# An antibody Fv against the acidic face of an ArsR family regulator

The surface this antibody covers, on an ArsR family transcriptional regulator, is a helical patch and its neighbouring loops, where acidic side chains surround exposed methionine and leucine. No experiment stands behind what follows: structures and outcomes alike are computed predictions.

Target sequence: MESDRTLSALGNDYNPDILRAADEPHSAQEFSEMLDIPIATCYRRIEELTSAGLLELHDRVLSDEHRRTNVYRREVDEILIRFDGQECNIQITERPEVKNKLDDVWRQIARD

Starting design: VH: EVQLQQSGTVLARPGASVKMSCEASGYNLYSHKVHWVKQRPGQGLEWIGAIFAKVRHISYIQKFKGKAKLTAVTSTTSVYMELSSLTNEDSAVYYCTLSGSSFVMAYWGQGTLVTVSA VL: EIVLTQSPVTLSVTPGDSVSLSCRASRDVDGRVHWFQQTSHESPRLLIKYASERESGIPSRFSGSGSGTDFTLSINSVETEDFGMYFCQQNNAPPRTFGGGTKLEIK

The two are predicted to dock like this:
Amino acid sequence: MESDRTLSALGNDYNPDILRAADEPHSAQEFSEMLDIPIATCYRRIEELTSAGLLELHDRVLSDEHRRTNVYRREVDEILIRFDGQECNIQITERPEVKNKLDDVWRQIARD
Amino acid sequence: EVQLQQSGTVLARPGASVKMSCEASGYNLYSHKVHWVKQRPGQGLEWIGAIFAKVRHISYIQKFKGKAKLTAVTSTTSVYMELSSLTNEDSAVYYCTLSGSSFVMAYWGQGTLVTVSA
Amino acid sequence: EIVLTQSPVTLSVTPGDSVSLSCRASRDVDGRVHWFQQTSHESPRLLIKYASERESGIPSRFSGSGSGTDFTLSINSVETEDFGMYFCQQNNAPPRTFGGGTKLEIK
């Protein structure tokens, strides 16, 4: 497991907040607005989290601004960090893959 | 139709605290980003901060860190703003407002007037 | 933070006149500028979003334009209910900021 990549991602500003908000799929623009993060920073953080396997590209959807855009969802349920002497072990429990188009439709309607 | 109802006028002394509320009919404020805006008499609009309780996000403009405190109660679908250590500079109307999926402030409360008399 | 400068501060006109209100940003805001109207003793009302999109229910005499750092709200043939304050807002970069406002008043 790439412990250094995971720890580094978790230690960066905004990344824990993005992971919390990514319980449901969101675009970079949505994260930026929801969490008051500059949009350029959001793109970089999403790339970091995706590279670390913590965030996934979930779908491409039509935004309320009528643009096709990528939406990202948290890929993990648990991150267990265990220190044993001078070693650091990270165990990740992945979320079940759920492609629930009905949930996506209801989420879109509820925003309006 | 969304209607935001804010708590009533407050008369306060310098140094006191005030807690005001914002409640929606037809919307669960816990699931939406709620902004707070200050307007002193005869002056412009100033963004204070916002709370998005569902994602545990609270932000403030630097000027209001330590002055304003935003909280939410999920069981009553209400959000609150507390202002502490009141001074004459805090006398203003305070609005709550929602940004929806378009990220614009389309729905506004009627405002809460706070008057701090020295 | 991004500073929005509105001009003029006050604009005195007769009903039927056409006017333009300016909002200038301290840096590029990617068209993420919104216009609000505030008439006497009322909450702000959204008029224009994203520089040029009229909000539902807003009369067609209101229009918005601009890009980069320069934005304009135009009111063709001002009506008596239009007198009041007008504010621009940006949400391109946190924190959200408002311009200082333009007062539209009867001559």

Numbering is sequential along each chain, and residues marked VH or VL are the binder's. At the start, VH K33 forms salt bridges with the target's E33 and D36, and VL R96 also pairs with E33. Each round applies its swaps to the parent, the best design so far.

## CDR-H2 and the stretch from M34 to D36

What happens to affinity with H to F at VH position 57, S to I at VH 59 and Y to M at VL 50? It is predicted to stay about level, and the parent stays. VH H57 and S59 both hydrogen-bond to target D36, which their nonpolar replacements cannot do. VH F57 rests on target M34 and L35, while VH I59 and VL M50 find no lasting partner. The pose changes, so the tie does not show that those bonds are dispensable.

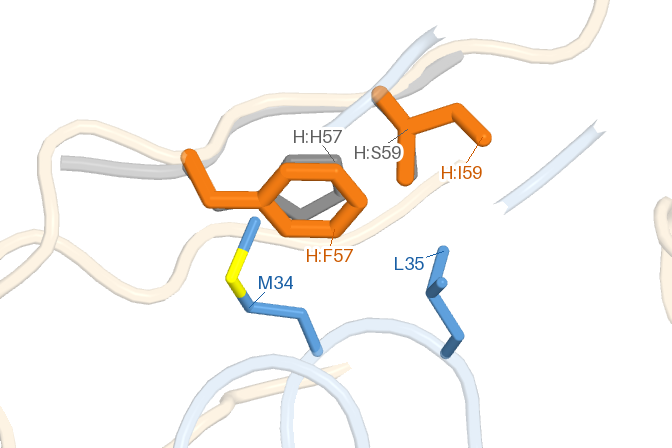
VH H57F and S59I near target M34 and L35, with the old binder laid onto the new pose: old side chains gray, new ones orange, target residues blue. Only one of the repeated predictions is pictured each time, with dashes for its possible hydrogen bonds; the description keeps to bonds found in a majority of the models.

Suppose we introduce F to I at VH 52, R to Y at VH 56 and P to R at VL 94. What becomes of binding? It would probably weaken greatly. In the parent, VH F52 lies against target M34, VH R56 grazes R20, and VL P94 fits against D36, I37 and P38. The variant cannot be placed reliably, but a long, charged arginine plausibly suits that niche less than a compact proline.

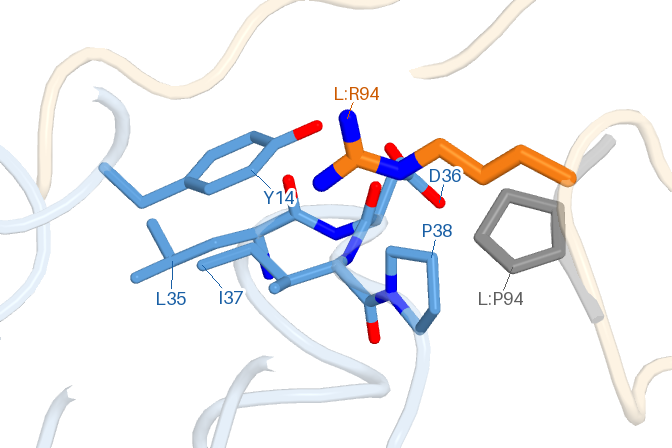
VL P94R, overlaid on the parent's pose, near target L35 to P38.

## CDR-H3, its neighbours and the acidic residues

Is it worth trying F to I at VH 52, F to Y at VH 103 and Y to R at VL 50? Probably not; binding is predicted to fall. The swaps alter the ring on target M34, the ring lying across Q29, E30 and E33, and a faint touch on E65. Arginine might seem a natural partner for glutamate, but no dependable pose emerges to support that.

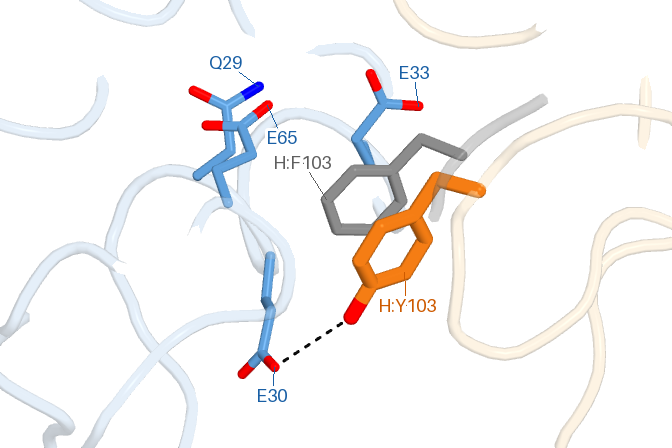
VH F103Y with target Q29, E30, E33 and E65.

Does a variant with S to G at VH 59, S to G at VH 101 and R to Y at VL 96 match the parent? No, it is predicted to fall short. The serines lose the hydroxyls that bond to target D36 and D64, and VL 96 loses the charge that pairs with E33. The new pose is uncertain, but removing partners for these carboxylates is a likely cost.

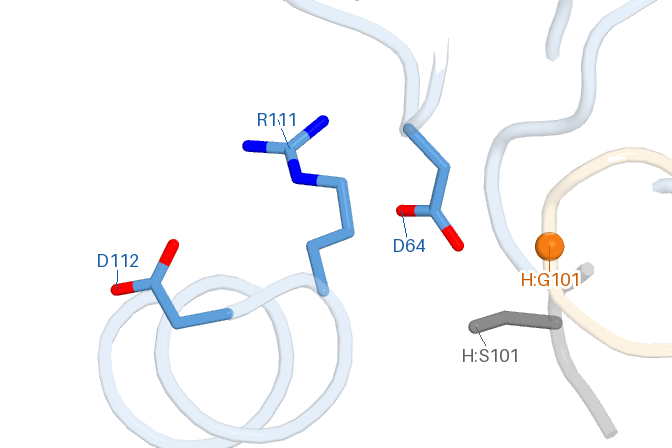
VH S101G with target D64, R111 and D112.

What follows for target engagement from R to K at VH 56, S to T at VH 59 and F to Y at VH 103? Probably weaker engagement. These swaps keep the charge near target R20, the hydroxyl at D36 and the ring over E30. Even so, the binder has no trustworthy placement, and the contacts leave the loss unexplained.

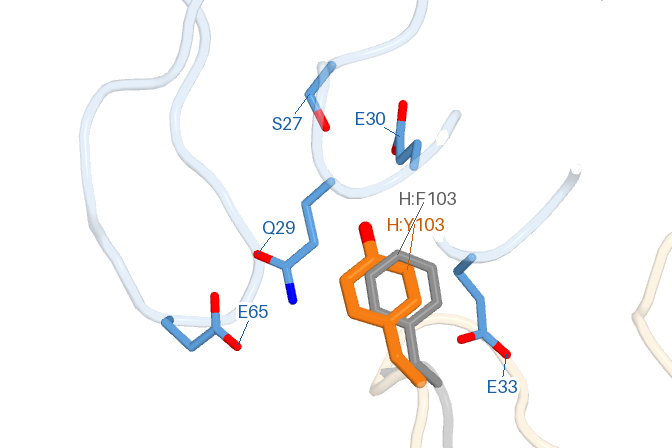
VH F103Y with target S27, Q29, E30, E33 and E65.

What do R to P at VH 56, H to G at VH 57 and S to I at VH 59 do to the interaction? They loosen it sharply in the prediction, leaving the pose unresolved. VH H57 lies on target L35 and hydrogen-bonds to its backbone, besides sharing D36 with VH S59. All that side-chain chemistry goes, and proline beside glycine may also reshape CDR-H2.

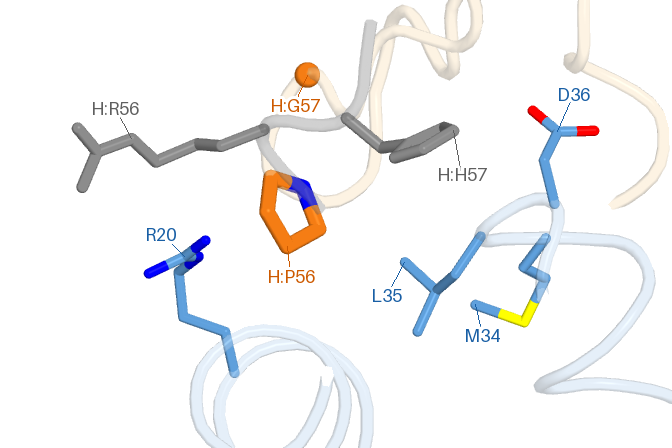
VH H57G and R56P, overlaid on the parent's pose, near target R20 and M34 to D36.

And how does affinity respond to H to Y at VH 57, S to N at VH 101 and F to Y at VH 103? It is predicted to drop steeply. Larger side chains replace those meeting target L35 and D36, D64, and the helix around E30. They can all hydrogen-bond, but perhaps not at the distances needed; with no reliable pose, that remains a guess.

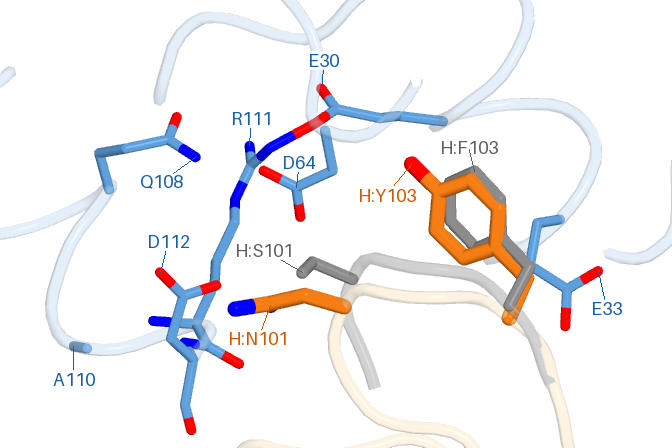
VH F103Y and S101N, overlaid on the parent's pose, near target E30, E33 and D64.

Suppose we make V to D at VH 55, R to E at VH 56 and S to H at VH 101. How would binding fare? It would probably be much weaker, and the pose is in doubt. VH V55 sits on nonpolar target A21 and M34, a poor home for a carboxylate. Glutamate could complement R20, but added negative charge probably ill suits this acidic face. The serine bonded to D64 goes too.

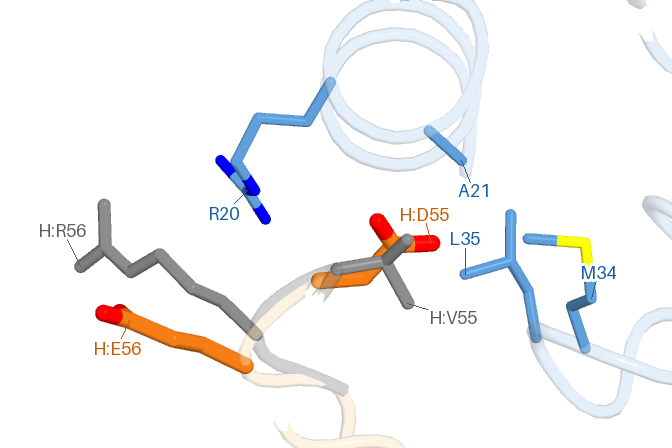
VH V55D and R56E, overlaid on the parent's pose, near target R20, A21, M34 and L35.

## Around M34 and across to CDR-L3

Are L to I at VH 29, F to H at VH 52 and N to S at VL 92 worth making? Probably not; predicted binding declines. VH 29 stays off the target, and VH H52 still meets M34. VL S92 gains a backbone hydrogen bond to target I39, VL R32 leans on I39, and VL Y50 bonds to Q29. These additions do not explain a loss, though polar histidine may cover methionine less well than phenylalanine.

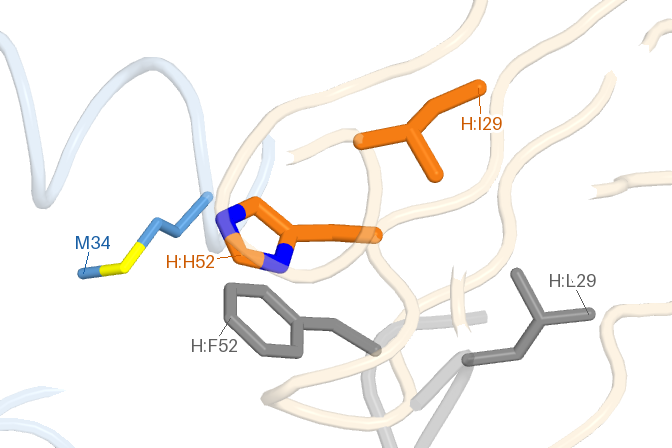
VH F52H and L29I, shown with target M34.

Can F to M at VH 52, H to K at VH 57 and F to N at VH 103 keep pace with the parent? No, the prediction falls far short. The rings that meet target M34, L35 and the E30 region give way to flexible or small side chains. No convincing pose results, suggesting that a lysine near D36 cannot make up for the lost shape.

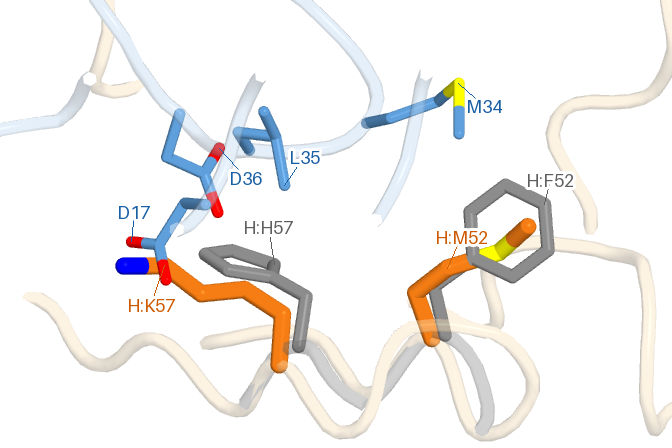
VH H57K and F52M with target D17 and M34 to D36.

How does engagement change with F to W at VH 103, N to K at VL 92 and A to N at VL 93? It is predicted to be much stronger, and this variant becomes the parent. VH W103 keeps the packing on target E30 and E33, extends it to M34, and hydrogen-bonds to E30, which phenylalanine cannot do. The VL positions, previously without steady contacts, now engage: K92 bonds to target Q29, and N93 rests on I39 and bonds to its backbone.

Elsewhere, VL D30 pairs with target R67 but approaches the like-charged E65, and VH S101 lets go of D64. The gain belongs to the swaps as a set.

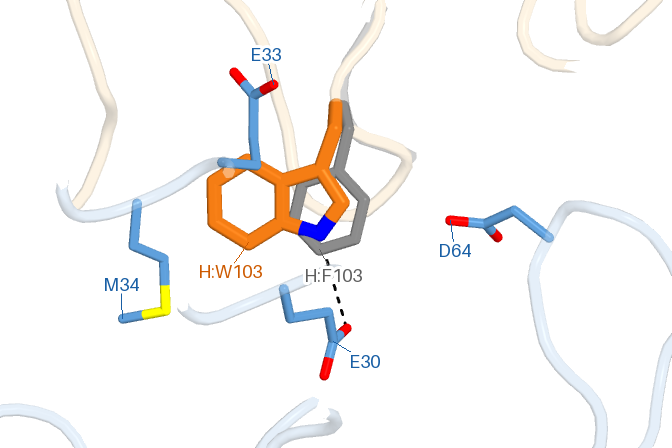
VH F103W with target E30, E33, M34 and D64, the old binder laid onto the new pose.

What do Y to S at VL 50, P to I at VL 94 and R to G at VL 96 do to the interaction? They are predicted to loosen it severely. In this parent, VL Y50 lies on target D64 and E65, VL P94 on D36 to P38, and VL R96 pairs with E33. The variant's placement is unclear, but losing both rings and the charge plausibly undermines the light chain's hold.

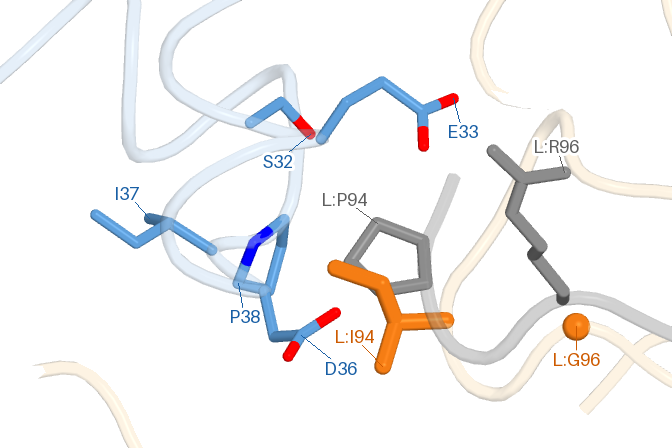
VL P94I and R96G with target S32, E33 and D36 to P38.

What about affinity after S to T at VH 31, F to V at VH 52 and S to P at VH 59? The prediction is far lower, with no settled pose. VH S31 has no steady contact to lose. Valine, however, offers target M34 less surface, and proline cannot hydrogen-bond to D36 and may strain the backbone.

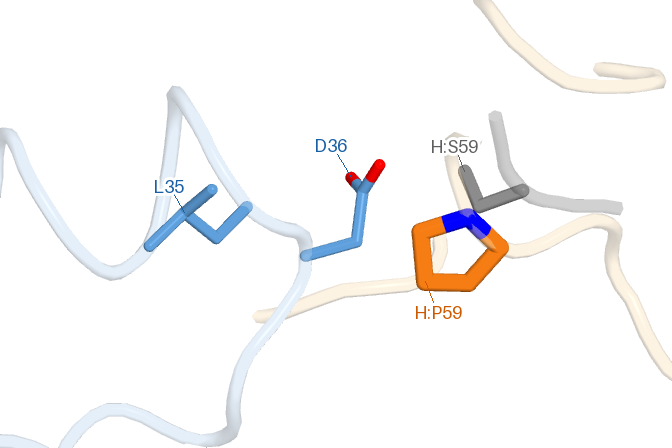
VH S59P, overlaid on the parent's pose, near target L35 and D36.

## The edges near A21 and E65

Suppose we introduce V to L at VH 55, S to T at VH 99 and G to S at VL 31. What would binding do? It would likely improve, and all three swaps carry forward. VH 55 trades contact with target A21 and L35 for A21 and M34, staying nonpolar with a longer reach. VH 99 still only brushes E33. VL S31, unlike the glycine, rests on E65 and bonds to it through its backbone, while VL K92 keeps only its backbone bond to Q29. Better coverage of the edges may explain the gain.

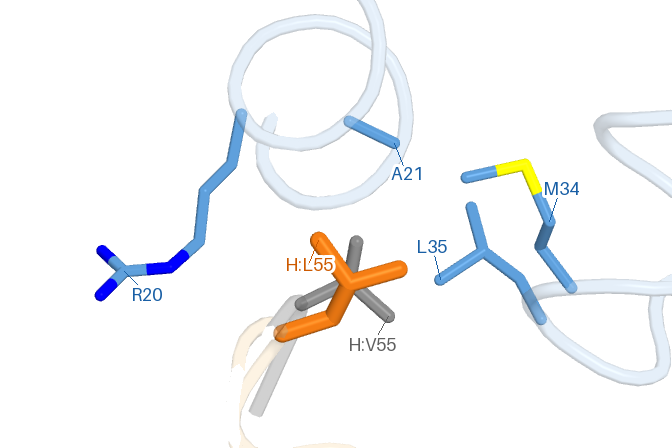
VH V55L with target R20, A21, M34 and L35.

Would F to D at VH 52, L to M at VH 55 and Y to R at VL 50 be worthwhile? Probably not; a large fall in binding is predicted. VH D52 and M55 both leave target M34, although M55 keeps A21 and gains a backbone bond to R20. VL R50 turns a hydrogen bond with D64 into a salt bridge but leaves E65. The bonds from VH H57 to D36 and VH W103 to E30 vanish. New contacts, including VL N91 to E33, apparently cannot compensate.

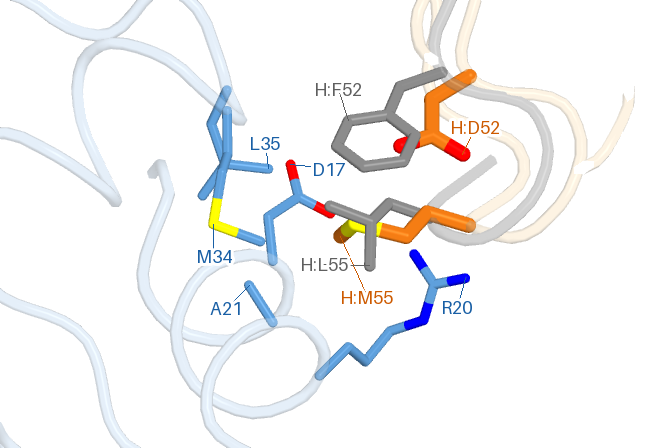
VH L55M and F52D with target D17, R20, A21, M34 and L35.

Does H to Y at VH 57, with K to S at VL 92 and P to R at VL 94, equal the parent? No, predicted binding is far weaker, and the pose shifts. VH Y57 lies on target M34 and L35 without the histidine's hydrogen bonds. VL S92 leaves Q29 and merely skims Y14. VL R94 abandons D36 to P38 for a salt bridge with D17, seemingly a poor exchange.

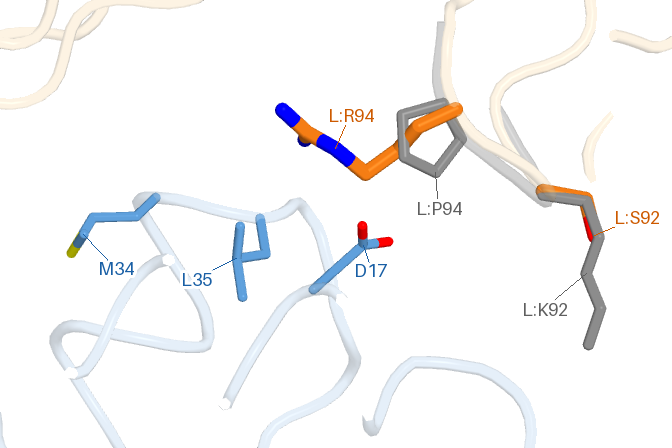
VL P94R and K92S with target D17, M34 and L35, the old binder laid onto the new pose.

## The whole interface

The best design carries VH L55, T99 and W103 with VL S31, K92 and N93. Its predicted binding is far better than the start's, and its interface is modelled with confidence.

Final design: VH: EVQLQQSGTVLARPGASVKMSCEASGYNLYSHKVHWVKQRPGQGLEWIGAIFAKLRHISYIQKFKGKAKLTAVTSTTSVYMELSSLTNEDSAVYYCTLTGSSWVMAYWGQGTLVTVSA VL: EIVLTQSPVTLSVTPGDSVSLSCRASRDVDSRVHWFQQTSHESPRLLIKYASERESGIPSRFSGSGSGTDFTLSINSVETEDFGMYFCQQNKNPPRTFGGGTKLEIK

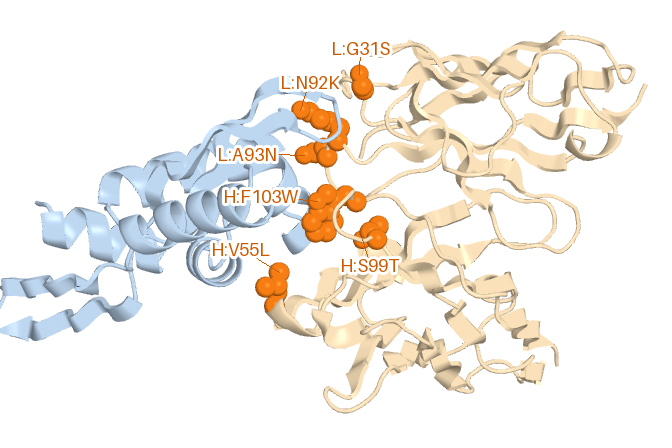
The final complex, target pale blue and binder pale orange, with side chains that differ from the start as orange spheres.

Since swaps always come in groups, each preference is an inference. The predictions favor nonpolar cover for target A21 and M34, from phenylalanine at VH 52 and leucine at VH 55, and a large ring that can donate a hydrogen bond to E30, tryptophan at VH 103. For target D36 and E33 they favor well-placed donors and positive charges: VH K33, H57 and S59, and VL R96. The light chain completes the fit with compact P94 against target D36 to P38, polar N93 at I39, the K92 backbone at Q29, and S31, R32 and Y50 around D64 and E65.

They argue against acids at VH 52 or 55, glycine or proline at the CDR-H2 contacts, and giving up the ring at VH 52 or 103. Even on this acidic face, they do not favor trading a fitted ring at VL 50 or 94 for arginine just to gain a salt bridge.